The target is a carboxypeptidase regulatory-like domain-containing protein from Gammaproteobacteria.

Target sequence: MLSIKKNLGLLAMTAALAACASNPNDLPDFPEHEYAATQQVGEGVINGDLYLTSASGAIQKGTNTKVALEPATSYMKAYYAKFGNLDAAKRDPDVQPPVLDPRRATYVREATTDQNGRFDFDHIPNGTYYISSELTWSAQSDGKTITEGGTVTKLVTVSGSQPQKVLLTR

Starting minibinder sequence: MKEVLELFESDSHDARILGLERLYDAKMRPEYRAEVKEVIEKAHQSPNEFFRNIADLFKDDPELFERLGLDPGDFPPLDDD

In silico complex, binder last:
Amino acid sequence: MLSIKKNLGLLAMTAALAACASNPNDLPDFPEHEYAATQQVGEGVINGDLYLTSASGAIQKGTNTKVALEPATSYMKAYYAKFGNLDAAKRDPDVQPPVLDPRRATYVREATTDQNGRFDFDHIPNGTYYISSELTWSAQSDGKTITEGGTVTKLVTVSGSQPQKVLLTR
Amino acid sequence: MKEVLELFESDSHDARILGLERLYDAKMRPEYRAEVKEVIEKAHQSPNEFFRNIADLFKDDPELFERLGLDPGDFPPLDDD
């Protein structure tokens, strides 16, 4: 699900103040050596589903939604510890996540979920990865429109060529 | 597997998610075929919307339903009729 509504999954993109965003949520230095040690191609396969639940317990499929797969480095561990499983309803709209080092981008694999919330990755080297996404939607609570969902992140270990079945949910 | 049904009936969001994760893992394993089938059948027949959403979640995998001996035609969508 791209952006379901209004004040949206990419909140404050236009108001991202680099100086403000860097202070309370500083990240460690970018660990070039951890990334340099990663293999580029492998035989790993991930077959996954993206679903989040609503406050009422309904299950929201994450359709047409980006899913990121990247090496589980100390850098991304620090980031996801704070932002990897964050409810959209609990976000302070005045607080921006830190801007990630652009060198990260070359190590991120992306997939897009289908209409049933399924995603796939292949040719994945053996290793440990974060798999993450963001899914939000509008819901009604006490006559008000609220934003539900948020970010979701799980740690996955890929070994060999047998498909890893992953449910990306919270 | 009967733990999964208890988790689904909990008022706790975390417990329901744990149940969903356990069911998701179990559906891959032949040794849990009968239990997985039972959970999906009970979920579909439940007056509880969360349970019915579980059945809807898995009916989009026709290979799973075929392995479990379930007919997708017996699991109509959860839309309000």

Every structure and binding effect described here is a computed prediction, not a measurement.

Trial 1. Do Y24D and L57Y together make the starting design a better binder?

Prediction: No, a far worse one. On helix 2, binder Tyr24 hydrogen-bonds to target Asp49 and the backbone of Val166, and lies against Lys165 and Leu167. On helix 4, binder Leu57 rests on target Tyr51 and Ile59. The variant cannot be placed reliably on the target. Aspartate probably cannot replace tyrosine's reach or ring, but this trial does not separate the edits. The starting design remains the template, the best design so far, on which each trial builds.

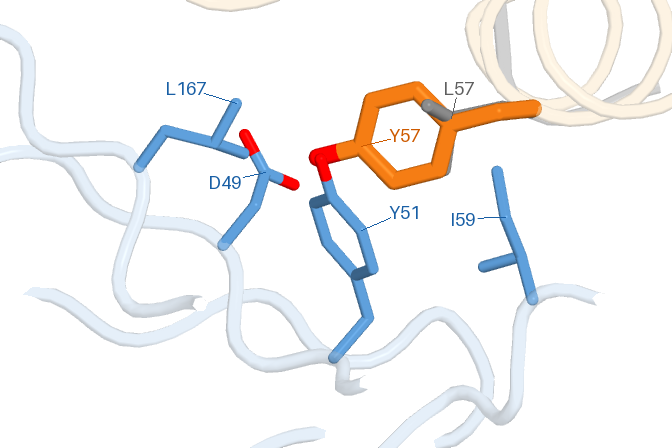
L57Y, with the old side chain gray, the new one orange, and target Asp49, Tyr51, Ile59 and Leu167 blue. These views use one predicted model apiece and draw its polar contacts as dashes; the description keeps to bonds found in a majority of the models.

Trial 2. How is binding affected by N53E?

Prediction: Very negatively. Binder Asn53, on helix 4, sits against target Ile59, and with glutamate no convincing complex forms. A charge may be costly beside that hydrophobic side chain, where a neutral amide fits. Asn53 stays.

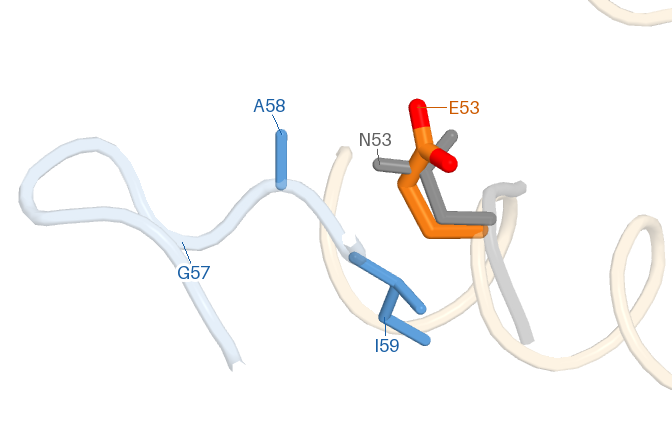
N53E beside target Gly57, Ala58 and Ile59.

Trial 3. Is the F50D version a better binder than the template?

Prediction: No, it is a much poorer one. Binder Phe50, also on helix 4, covers target Gly57 and Ile59. Glycine leaves backbone exposed for a flat ring to lie on, which a small, charged aspartate is unlikely to imitate. The variant's placement is uncertain, and the edit is dropped.

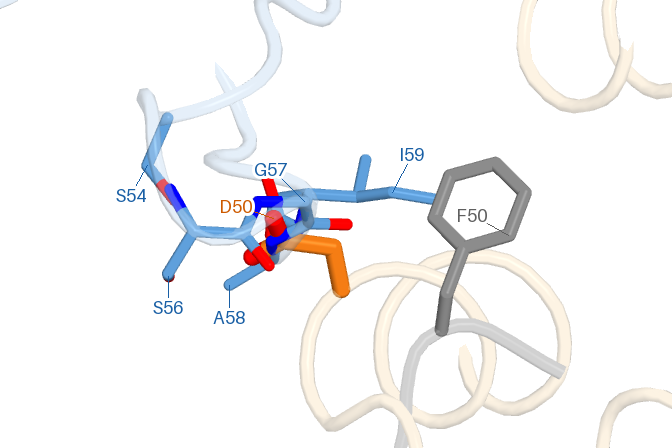
F50D laid onto the template's pose, with target Ser54, Ser56, Gly57, Ala58 and Ile59.

Trial 4. Does L57Y alone hurt binding?

Prediction: Yes, badly. Leucine's packing against target Tyr51 and Ile59 gives way to an ill-defined complex, perhaps because tyrosine is too long and rigid for the space. The binder keeps Leu57. This edit could account for trial 1 by itself, so the cost of Y24D remains unknown.

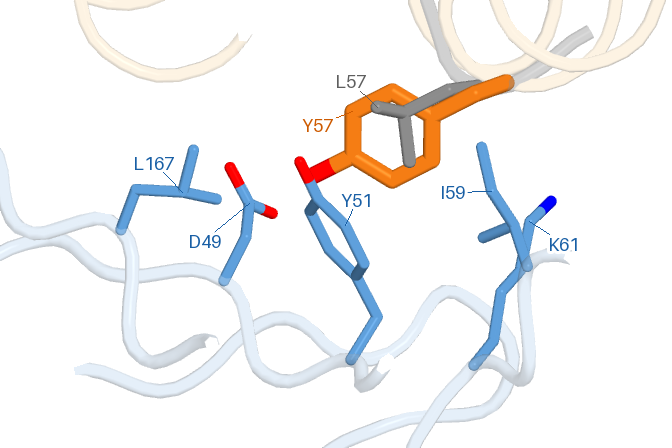
L57Y among target Asp49, Tyr51, Ile59, Lys61 and Leu167.

Trial 5. Where does the F50R variant stand relative to the template?

Prediction: Far behind it. Arginine is large, yet putting it in place of the ring over target Gly57 and Ile59 leaves no dependable binding mode. Size alone seems insufficient, and a positive charge does no more to preserve the complex than a negative one. The template is unchanged.

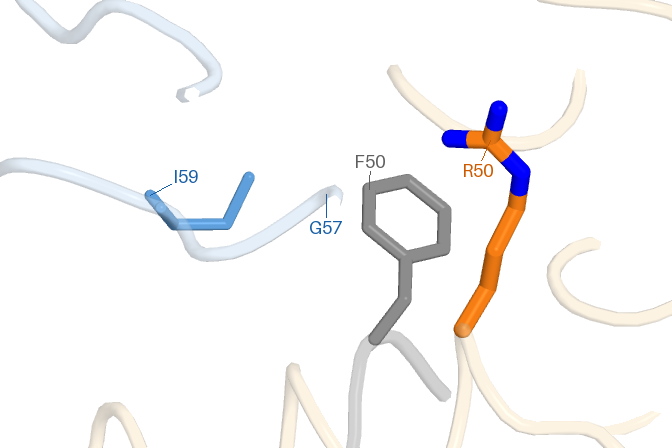
F50R next to target Gly57 and Ile59.

Trial 6. What is the binding verdict on F50S?

Prediction: Unfavorable, with much weaker binding. Serine offers little surface to target Gly57 and Ile59, and the binder again has no clear placement. Since serine is neutral, the shared problem at this position is probably loss of the hydrophobic ring. Binder Phe50 stays.

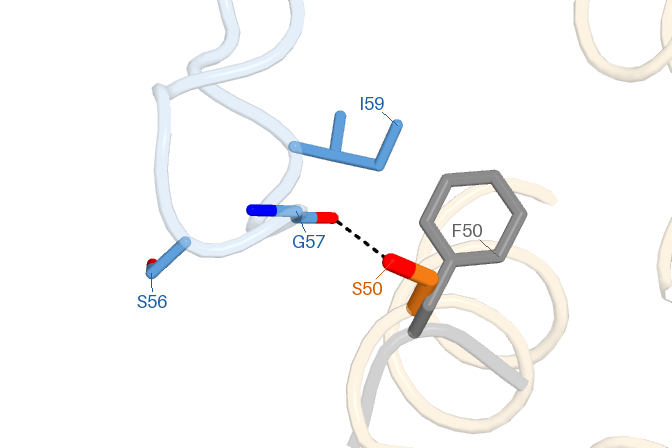
F50S with target Ser56, Gly57 and Ile59.

Trial 7. Does E49K make this design a better binder?

Prediction: Yes, it does. Binder Glu49, on helix 4, has no lasting contact with the target, and Lys49 only grazes target Ser56 and Gly57. Such light contact hardly explains the gain, although reversing the charge may improve the electrostatics at the interface's edge. E49K joins the template.

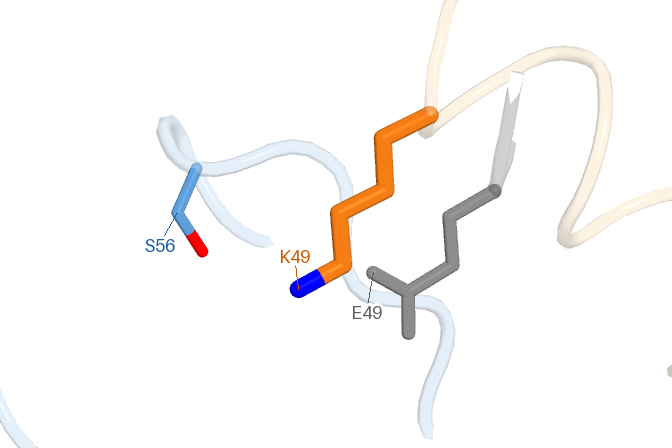
E49K near target Ser56.

Trial 8. How is binding affected by I17Q?

Prediction: Negatively, by a wide margin. Binder Ile17, on helix 2, nestles against target Thr53 and Arg170, whereas the glutamine variant has no trustworthy fit. Polar residues also offer nonpolar surfaces, such as threonine's methyl and arginine's stem, and these likely suit isoleucine better than an amide. Ile17 is retained.

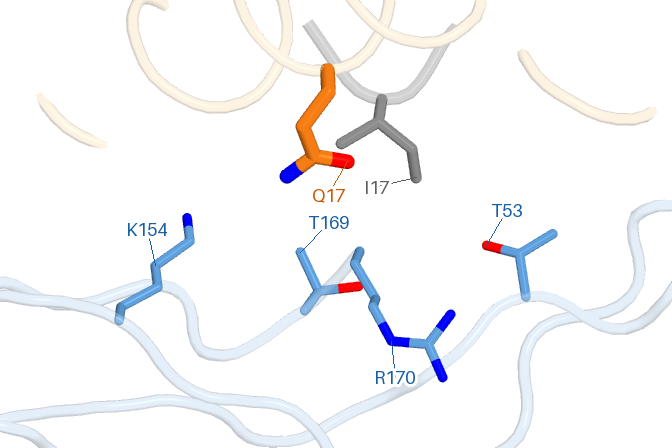
I17Q with target Thr53, Lys154, Thr169 and Arg170.

Trial 9. Is the version with L20F and M28D a better binder than the template?

Prediction: Yes, it is better by far. On helix 2, binder Leu20 meets only target Leu167, while Phe20 also reaches Tyr51 and Thr169. Binder Met28, in a loop, has no consistent contact in this template, while Asp28 forms a salt bridge with target Lys165. Meanwhile, binder Leu57 loses touch with target Ile59. Broader packing and charge pairing are both plausible contributors, but neither edit can be credited alone. Both are carried forward.

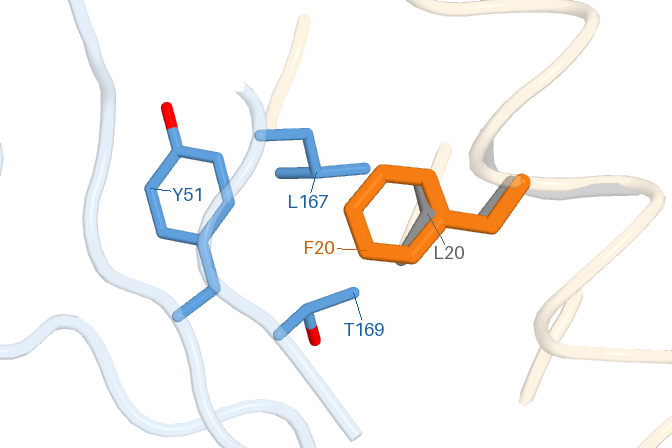
L20F with target Tyr51, Leu167 and Thr169.

Trial 10. Does E6A hurt binding?

Prediction: No, binding is essentially unchanged. Neither Glu6 nor Ala6, on the binder's helix 1, engages the target, which probably explains the indifference. The template keeps Glu6.

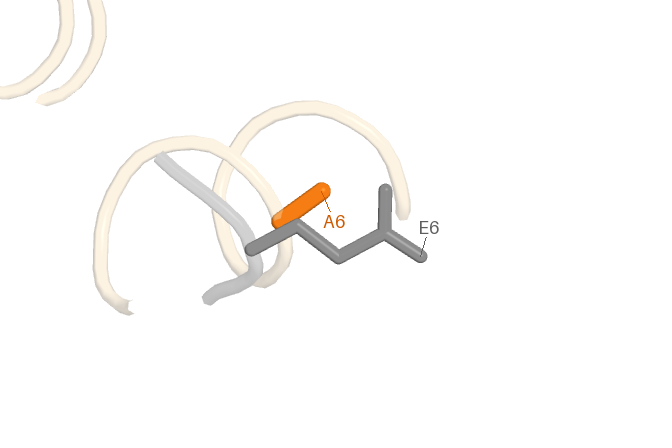
E6A, with no target residue close enough to draw.

Trial 11. Where does the variant with K49P and N53R stand relative to the template?

Prediction: Far behind it. In the template, binder Lys49 brushes target Ser56 and Gly57, and binder Asn53 hydrogen-bonds to the backbone of target Gly57 while resting on Ile59. The variant's contacts cannot be read with confidence. Arginine may be too long to preserve that hydrogen bond, and proline removes a charge and could alter helix 4. Either edit might be responsible, and neither is kept.

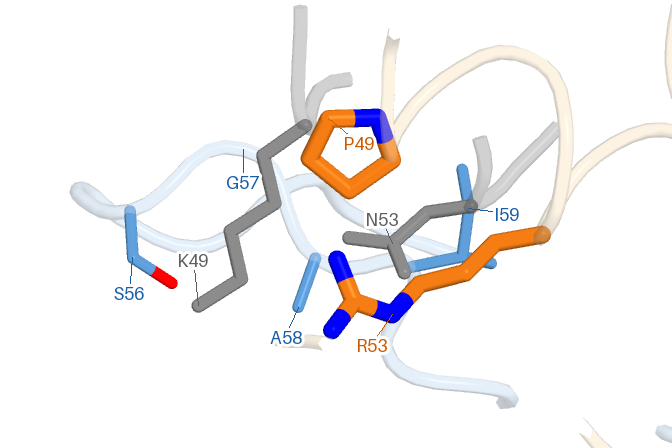
N53R and K49P with target Ser56, Gly57, Ala58 and Ile59.

Trial 12. What is the binding verdict on H13L with K49E?

Prediction: Strongly unfavorable. Binder His13, on helix 2, lightly touches target Thr53 and Arg170, and binder Lys49 skims target Ser56 and Gly57. With both replaced, no well-defined complex emerges. K49E reverses the favorable edit of trial 7 and so probably contributes, while the share due to H13L is unresolved. The template stands.

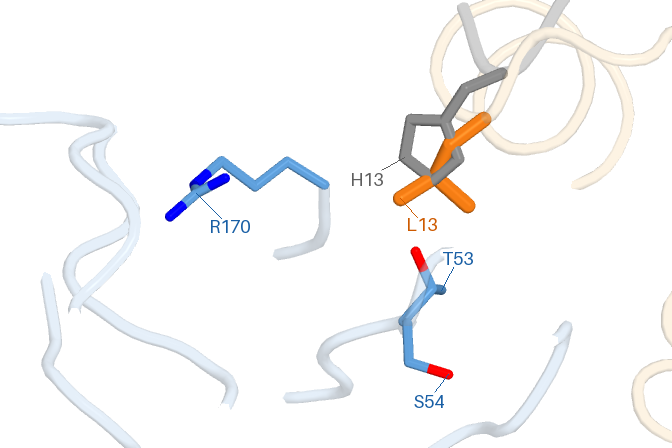
H13L laid onto the template's pose, with target Thr53, Ser54 and Arg170.

Trial 13. Does G73A make this design a better binder?

Prediction: No, it is about the same. Binder Gly73 lies in a loop without a regular partner on the target, and alanine gains none. The added methyl appears tolerated, but it is not carried forward.

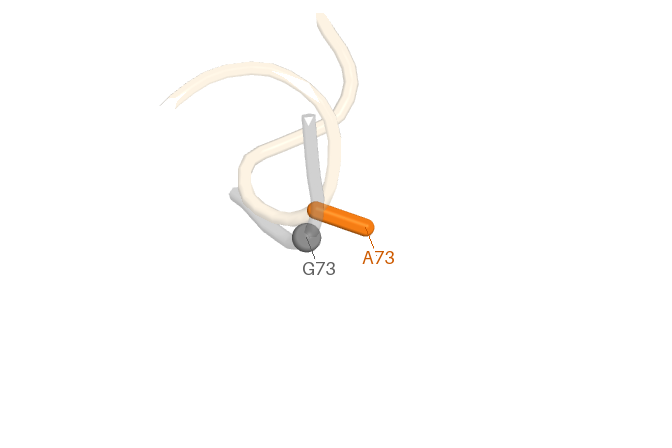
G73A, with no target residue near enough to show.

Trial 14. How is binding affected by F50I?

Prediction: Very negatively. Binder Phe50 now spans target Thr53, Gly57 and Ile59, and the isoleucine variant finds no reliable seat. Hydrophobicity alone therefore seems inadequate: a short, branched side chain probably cannot cover the surface that a flat ring does. Phe50 remains.

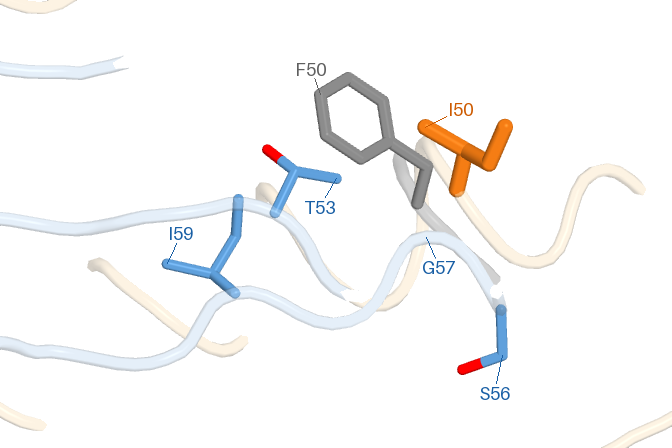
F50I with target Thr53, Ser56, Gly57 and Ile59.

Trial 15. Is the version with F20L and F50I a better binder than the template?

Prediction: No, it is a far poorer one. The binder gives up the ring against target Tyr51, Leu167 and Thr169 as well as the ring over Thr53, Gly57 and Ile59, and its position becomes uncertain. F50I alone already brings a large predicted loss, so this says little about F20L. Both phenylalanines stay.

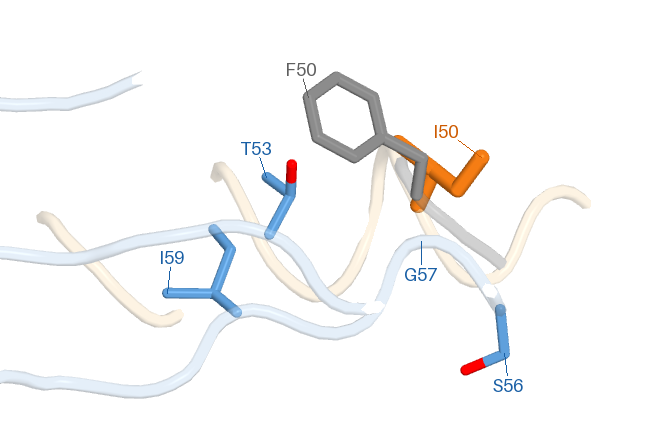
F50I beside target Thr53, Ser56, Gly57 and Ile59.

Trial 16. Does F51A hurt binding?

Prediction: No, it helps. Neither Phe51 nor Ala51, on the binder's helix 4, holds a contact with the target. Elsewhere, binder Glu21 loses its salt bridge to target Lys154, and binder Lys27 comes near the similarly charged target Lys165. Both shifts would ordinarily be unwelcome, so the contacts do not explain the gain. F51A enters the template.

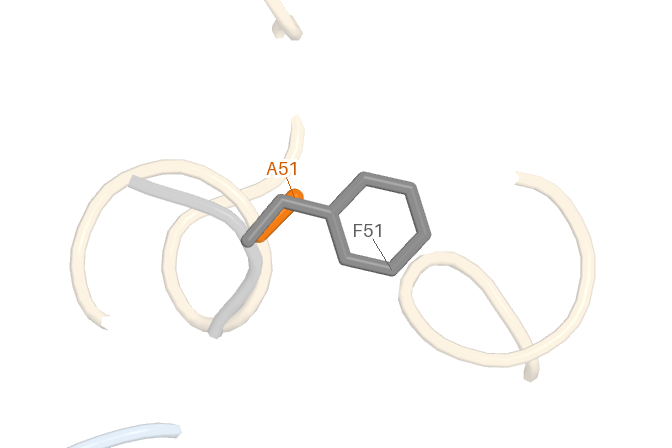
F51A, with no target residue within drawing range.

The best design overall carries L20F, M28D, E49K and F51A, and is predicted to bind far better than the start, with a confidently modelled interface.

Final sequence: MKEVLELFESDSHDARILGFERLYDAKDRPEYRAEVKEVIEKAHQSPNKFARNIADLFKDDPELFERLGLDPGDFPPLDDD

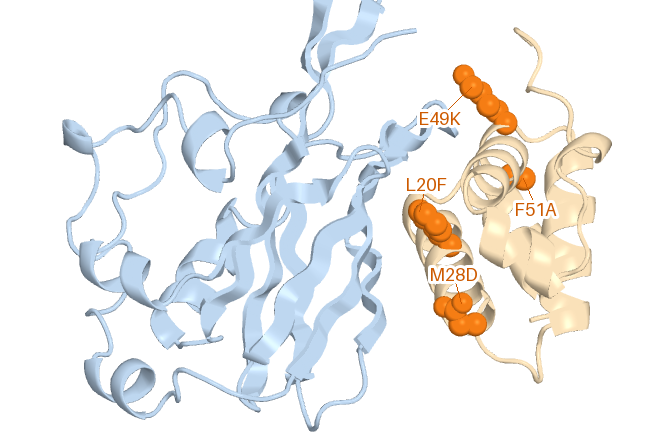
The whole final complex, with the target pale blue, the binder pale orange and the side chains that differ from the start as orange spheres.

Against this target, the predictions favor a binder that lays aromatic and aliphatic side chains across the target's strands. On helix 2, that means a nonpolar Ile17 against target Thr53, Thr169 and Arg170, and a broad Phe20 against target Tyr51, Leu167 and Thr169. Binder Tyr24 adds packing and hydrogen bonds to target Asp49 and the Val166 backbone, although positions 20 and 24 are never edited alone.

On helix 4, they favor the ring of Phe50 over target Thr53, Gly57 and Ile59, and a compact, neutral Asn53 bonding to the target's Gly57 backbone. Binder Ile54 lies against target Ile59, and a moderately sized Leu57 against target Tyr51 and Lys61. Around this core, binder Asp28 and Asp60 pair with target Lys165 and Lys61, respectively. Lysine is preferred to glutamate at binder position 49, and alanine to phenylalanine at 51, for reasons the contacts leave open.

The predictions argue against trading binder Phe50 for a charged, small or branched residue, and against glutamine at 17, glutamate at 53 or tyrosine at 57. Alanine at 6 or 73, away from the interface, is expected to make little difference.